Minibinder variants against a DUF559 domain-containing protein

The target is a DUF559 domain-containing protein from Sphingobacteriaceae.

Target sequence: MDSKSFRRLQRQEPTPAEMRMWSILRDRRFSGYKFRRQHSIGKYTVDFYCHRLKLVVEVDGKVHDELGQCFYDYERDQWLSSQGIIVVRYENEALLKWCENVTDDLLALIKDIESKE

Starting binder sequence: MTFRSAGMLRRLYDKLREYGVDADAILRPHGLTRDDVYDPKRRIPSEQFLRAYVALRRAVEEARRRNQ

Predicted complex (target, then binder):
């Protein structure tokens, strides 16, 4: 991770895609579930978290694809999974251009989680 | 269980096709098809995603060197 990317993350500025996802999730708008923004779990801060579902929703904020970032994301997600948390990661372009596909998929995922309760 | 959407794989898949490389052959050992990477609703398990991503990325880098 280069220093510019690290500093951007530390400033905690939401991207347009993150704001789109938040507009969908906030105030129990998505199936009545409470999502919290920028929630801490262990040493990680995750984009959106629903405790009842134990579900993390991440929005990729990367400007370009880097192999090292892909490995970091994988390791982080695997640690979260080891804590019993389900993680789904969506790309910026999907949220900005095909938002309906993202919301359809997230609904299907939530139904899958509910079916195991 | 962790998942990623297919968009990064799709972009690499498309790039390989531009170079004339058989991207389906690269995906096949990882259990993915063209339909999987073009389906905007498909969630891909993160380990499967990572393995496919590494393979596709390597092929794009090799194709670039050959086309320079």
């Amino acid at each position: 991770m280069d220093s510019k990317s690290f500093r951007r993350l530390q400033r905690q500025e939401p991207t347009p895609a993150e704001m789109r996802m938040w507009s969908i999730l906030r105030d129990r708008r998505f199936s009545g579930y409470k999502f919290r923004r920028q929630h801490s779990i262990g040493k990680y801060t995750v984009d959106f978290y629903c405790h009842r579902l134990k579900l993390v929703v991440e929005v990729d904020g990367k400007v370009h694809d880097e192999l090292g970032q892909c490995f970091y994301d994988y390791e982080r997600d695997q640690w979260l999974s080891s804590q019993g948390i389900i993680v789904v990661r969506y790309e910026n372009e999907a949220l900005l251009k095909w938002c309906e596909n993202v919301t359809d998929d997230l609904l299907a995922l939530i139904k899958d989680i509910e079916s195991k309760e | 269980m962790t998942f990623r959407s297919a968009g990064m794989l799709r972009r690499l898949y498309d790039k390989l096709r531009e170079y004339g490389v058989d991207a389906d052959a690269i995906l096949r050992p990882h259990g993915l098809t063209r339909d999987d990477v073009y389906d905007p609703k498909r969630r891909i398990p993160s380990e499967q995603f990572l393995r496919a991503y590494v393979a596709l990325r390597r092929a794009v880098e090799e194709a670039r060197r050959r086309n320079q």

All structures and outcomes here are computed rather than measured, with binding predicted from the score a model gives the interface.

The first mutant, T2M, ranks worse than the starting design. In the binder's first strand, T2 rests against target D77 and V87 and hydrogen bonds to Q78. Methionine is longer and has no hydroxyl, and the model cannot place the mutant reliably. The loss of that hydrogen bond, or of threonine's preference for strands, may be responsible.

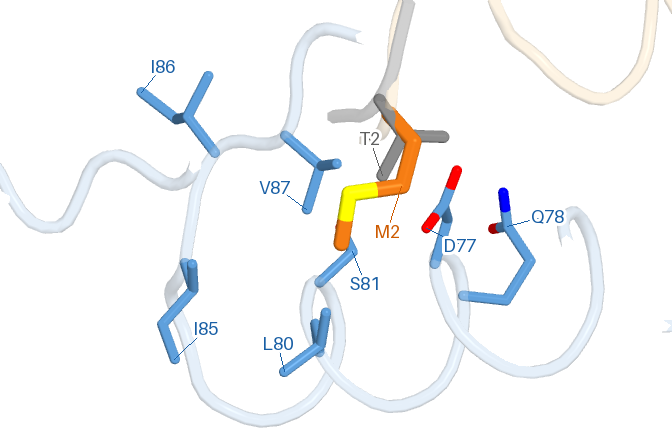
T2M laid onto the earlier pose near target D77, Q78 and V87, with the old side chain gray, the new one orange and target residues blue. These views use one predicted model apiece and draw its polar contacts as dashes; the discussion ignores those that don't recur across predictions.

R4F, in the same strand, is inferior to the start by the score. Binder R4 forms salt bridges with target D60 and D73 while lying against the like-charged R89. Phenylalanine yields no dependable pose, which suggests that pairing with the acids outweighs any repulsion from R89.

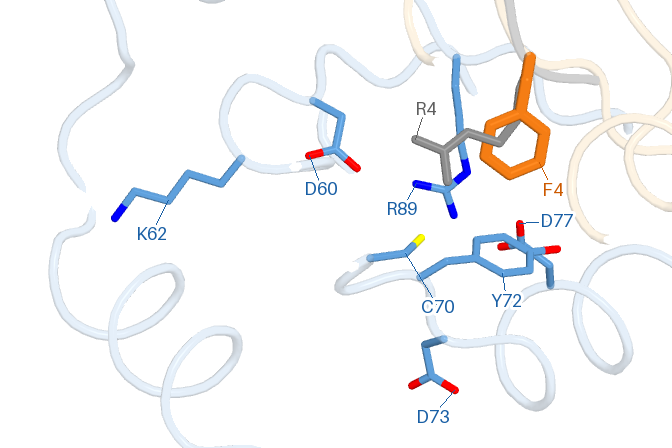
R4F beside target D60, D73 and R89.

R4Y ranks worse than the start. Tyrosine offers a hydroxyl but no positive charge for target D60 and D73, and the binder's placement is again uncertain. The starting design remains the current lead.

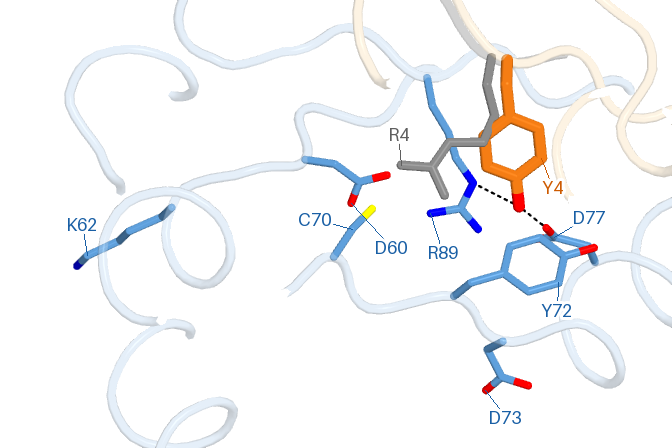
R4Y among target D60, D73 and R89.

Y53F, in the binder's fourth helix, ranks better and becomes the current lead. The tyrosine lies against target L67 and C70; phenylalanine keeps these contacts and also reaches D65 and E66. Nearby, binder V54 now meets target L67, and binder R57 settles against target D65. Removing the hydroxyl plausibly lets the helix sit more snugly on this partly nonpolar patch.

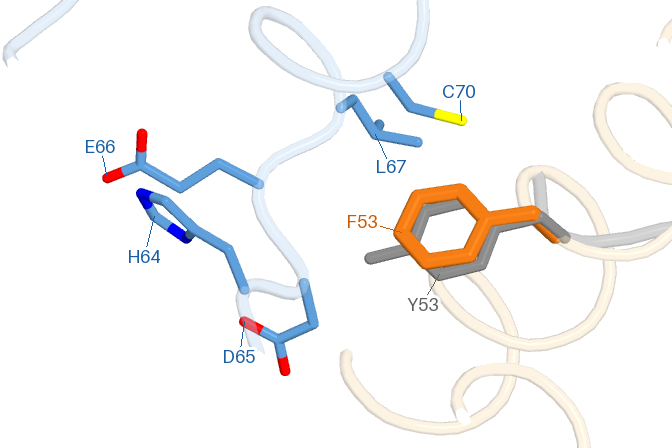
Y53F with target D65, E66, L67 and C70.

With R43V, in the binder's second strand, the design ranks worse than the current lead. Arginine stretches across target V88, D105 and L109 and forms a salt bridge with D105, whereas valine touches only Y90. Binder S5 gains contact with target E91, but binder P40, L50 and V54 lose theirs with target N101, C70 and L67, respectively. Both reach and charge probably matter here.

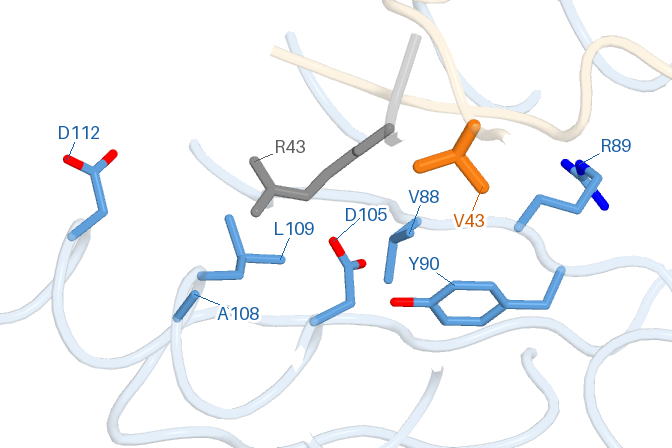
R43V near target V88, Y90, D105 and L109.

The double mutant M1V and R11L is far inferior by the score. In the current lead, the backbone of binder M1 hydrogen bonds to target S81 and V87, and R11, in the binder's first helix, forms salt bridges with target E91 and E93. The mutant has no trustworthy pose. Leucine cannot pair with those acids, but its effect cannot be separated from that of the valine.

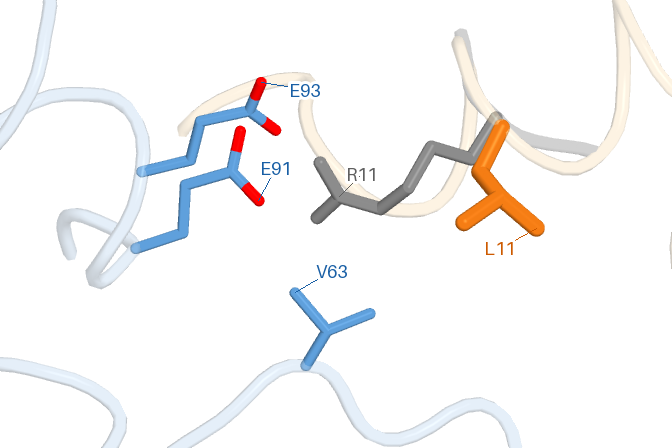
R11L laid onto the earlier pose, near target V63, E91 and E93.

F53W ranks far worse. Binder F53 fits against target D65, E66, L67 and C70, while tryptophan leaves the model unsure how the chains meet. Since tyrosine also trails phenylalanine, the site seems to suit a compact ring with no polar group.

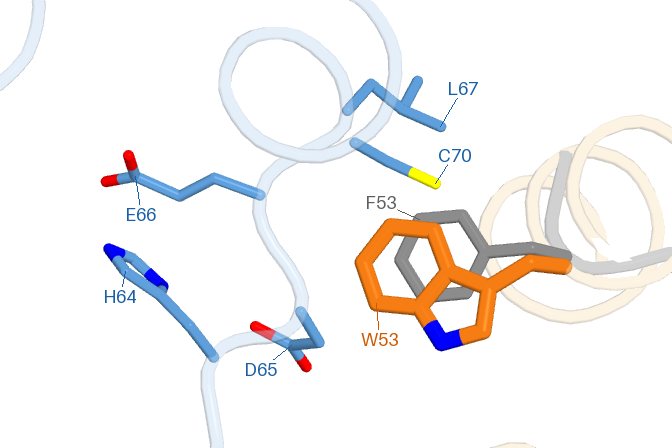
F53W laid onto the earlier pose, beside target D65, E66, L67 and C70.

Combining F3L with K41R gives a mutant that ranks far worse. Binder F3 makes backbone hydrogen bonds with V87 and R89 of a target strand, and K41, in a binder loop, leans on target N101. No reliable complex emerges after the swaps. Leucine could in principle make the same backbone bonds and arginine keeps the charge, so the contacts neither explain the drop nor single out a swap.

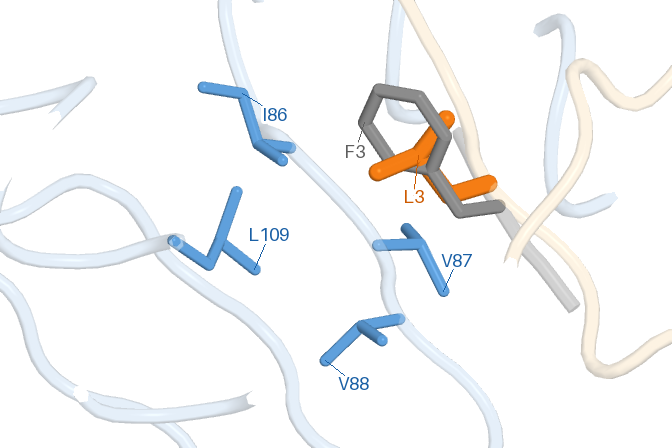
F3L alongside target I86, V87, V88 and L109.

R11K ranks about level with the current lead and is not kept. Arginine pairs with target E91 and E93, and lysine with E93 alone, so the bridge from this position to E91 appears dispensable.

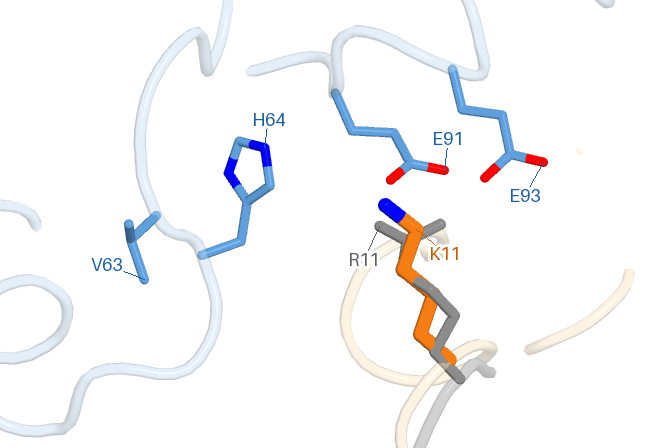
R11K near target E91 and E93.

By the score, R4I is far inferior. Isoleucine generally suits a strand, but it cannot replace arginine's salt bridges to target D60 and D73, and the model finds no convincing placement. A branched hydrocarbon is probably a poor match for this charged site.

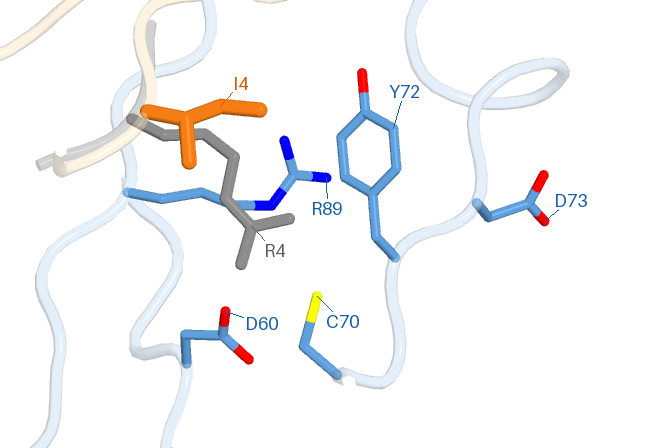
R4I with target D60, D73 and R89.

M8A and R57A together rank far better, and this mutant becomes the current lead. In the binder's first helix, M8 only grazes target D60, H64, D65 and E91, and alanine stays in faint contact with D60 and E91. In the fourth helix, R57 lies against target D65 and hydrogen bonds to its backbone, whereas A57 touches target L67. Binder R10 gains a salt bridge with target E91, while binder R43 and L50 lose contact with target V88 and C70, respectively. Trimming long, flexible side chains may ease the fit around target D65, though neither swap can be credited alone.

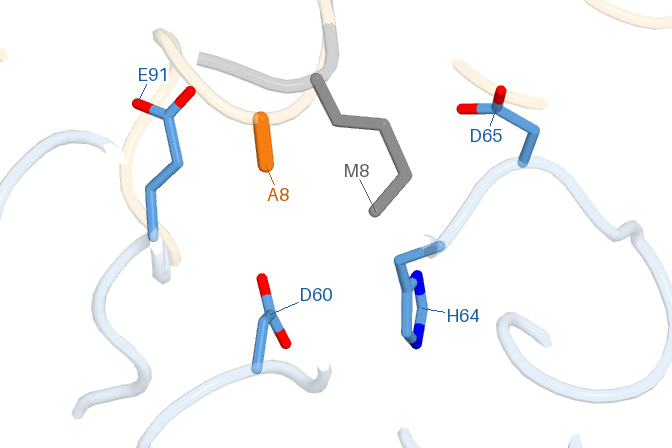
M8A near target D60, H64, D65 and E91.

F3Y leaves the ranking essentially unchanged, so F3 stays. Tyrosine preserves the backbone bonds to target V87 and R89 and the contact with V88, and adds contacts with I86 and L109. The hydroxyl seems tolerated here, but the wider footprint brings no predicted gain.

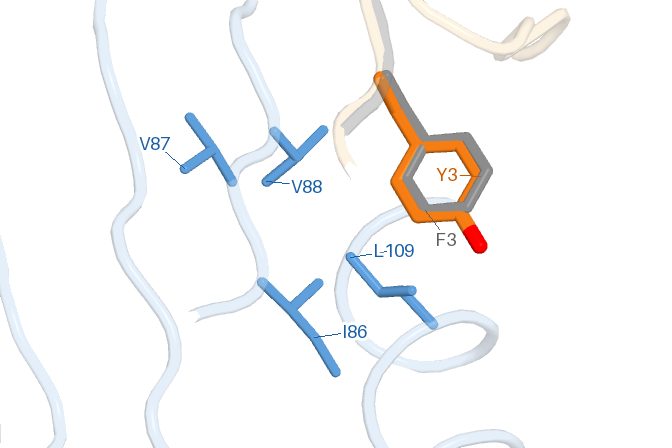
F3Y beside target I86, V87, V88 and L109.

The loop swap K41G is superior by the score and is carried into the current lead. Lysine rests on target N101, while glycine only brushes N101 and D105. Binder R43 regains its contact with target V88, and binder R10 loses one with target W98. Glycine may let the loop bend in a way that seats R43 better, although the contacts alone do not establish this.

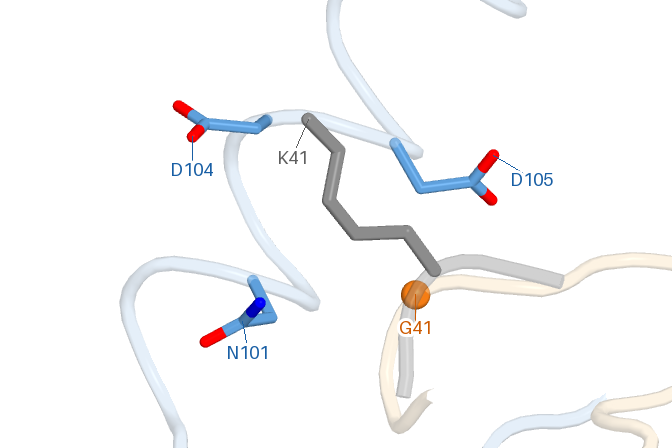
K41G near target N101, D104 and D105.

R10Y, in the binder's first helix, ranks worse. Arginine forms salt bridges with target E91 and E93, and tyrosine replaces them with a hydrogen bond to E93. A neutral donor apparently serves these acids less well than a positive charge.

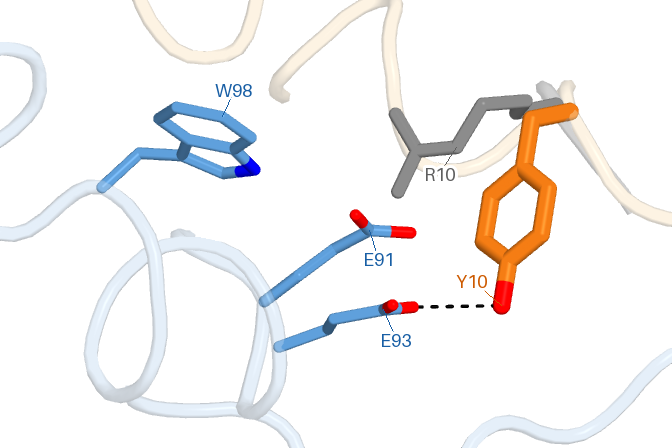
R10Y with target E91, E93 and W98.

R4Y, now made on the current lead, ranks far worse. Binder R4 still pairs with target D60 and D73 in the lead, and tyrosine again leaves the complex without a reliable pose. The swaps carried so far do not seem to relieve the need for this charge.

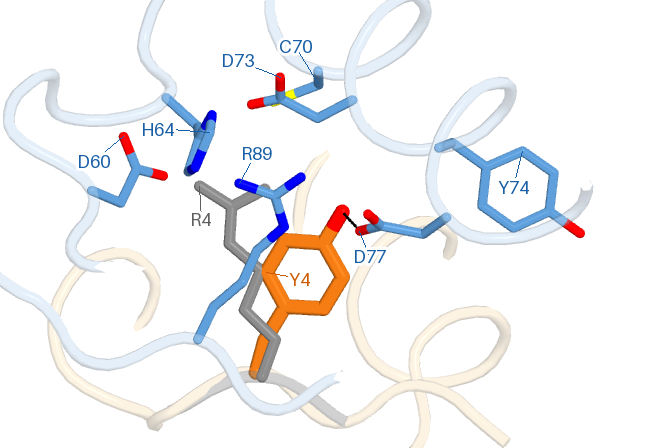
R4Y near target D60, H64, D73 and R89.

The R4W mutant is inferior by the score. Tryptophan does find a place, against target H64, D73 and R89, and binder F53 gains contact with target H64. The salt bridges to D60 and D73 are gone, however, and the broad ring presumably cannot make up for them.

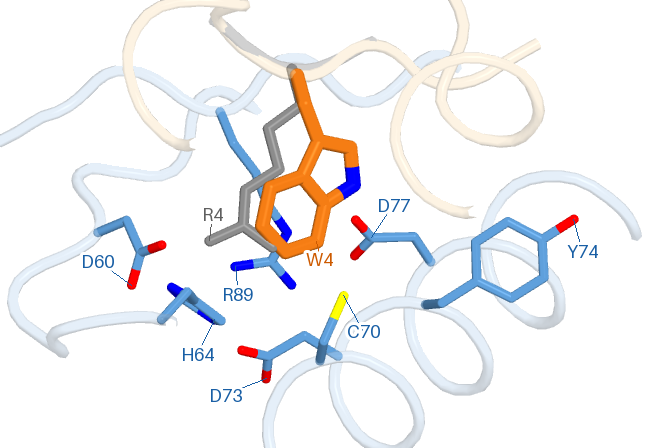
R4W among target D60, H64, D73 and R89.

M1L roughly ties with the current lead and is not adopted. Like methionine, leucine hydrogen bonds to target S81 and V87 through its backbone, which probably explains why exchanging these similar side chains matters little.

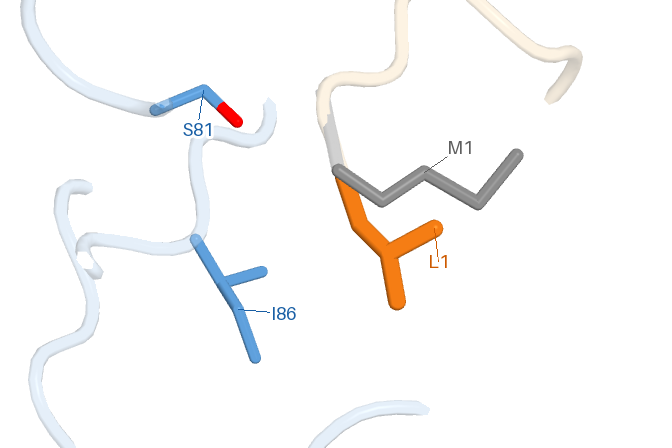
M1L beside target S81 and I86.

Repeating R11K on the current lead makes no real difference to the ranking, and R11 is retained. By now the arginine has no stable target contact, and it is binder R10 that pairs with target E91 and E93. Lysine touches target H64 without evident benefit.

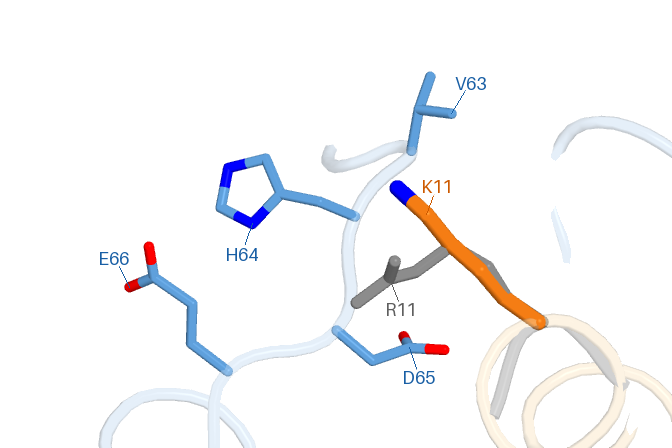
R11K near target V63, H64, D65 and E66.

A8S ranks about the same and is not carried forward. Alanine only skims target D60 and E91, whereas serine hydrogen bonds to D60. Binder R4 adds a hydrogen bond to target H64 and packing against D73, and binder S5 meets target Y90. The new polar bonds may merely repay the cost of displacing water.

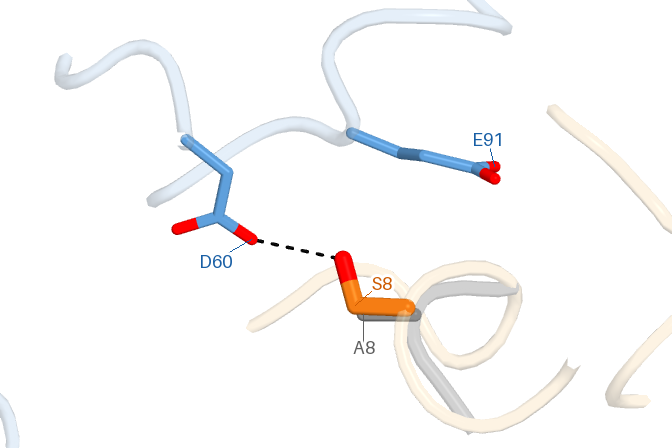
A8S with target D60 and E91.

The best design overall carries M8A, K41G, Y53F and R57A. It ranks far better than the start, and its interface is predicted with confidence.

Final binder sequence: MTFRSAGALRRLYDKLREYGVDADAILRPHGLTRDDVYDPGRRIPSEQFLRAFVALARAVEEARRRNQ

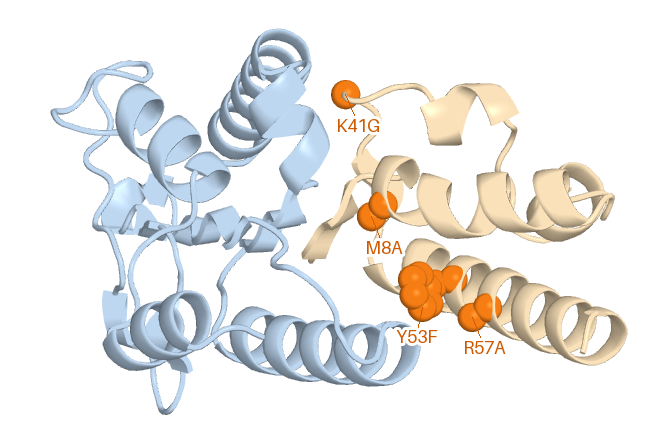
The whole final complex, with the target pale blue, the binder pale orange and the side chains that differ from the start as orange spheres.

The predictions favor a binder whose first five residues run along the target strand at V87 and R89, held by backbone hydrogen bonds. Within that binder segment, position 1 accepts methionine or leucine, position 2 prefers threonine to methionine beside target Q78, and position 3 accepts phenylalanine or tyrosine over target I86 and V88.

They also favor arginine where it reaches the target's acids: binder R4 at target D60 and D73, binder R10 at target E91 and E93, and binder R43 at target D105, with its long chain across V88 and L109. Every uncharged replacement tried at these positions ranks worse. Binder position 11 takes arginine or lysine equally well.

In the binder's fourth helix, the preferred ring is F53, against target E66, L67 and C70, and tyrosine and especially tryptophan are best avoided there. Binder S46, F49 and L50 cover target C70, F71 and Y74, and binder P40 sits on target W98 and N101, though no swap tests these positions. Elsewhere the predictions favor small binder residues over the original long ones: glycine at 41, and alanine or serine at 8 together with alanine at 57.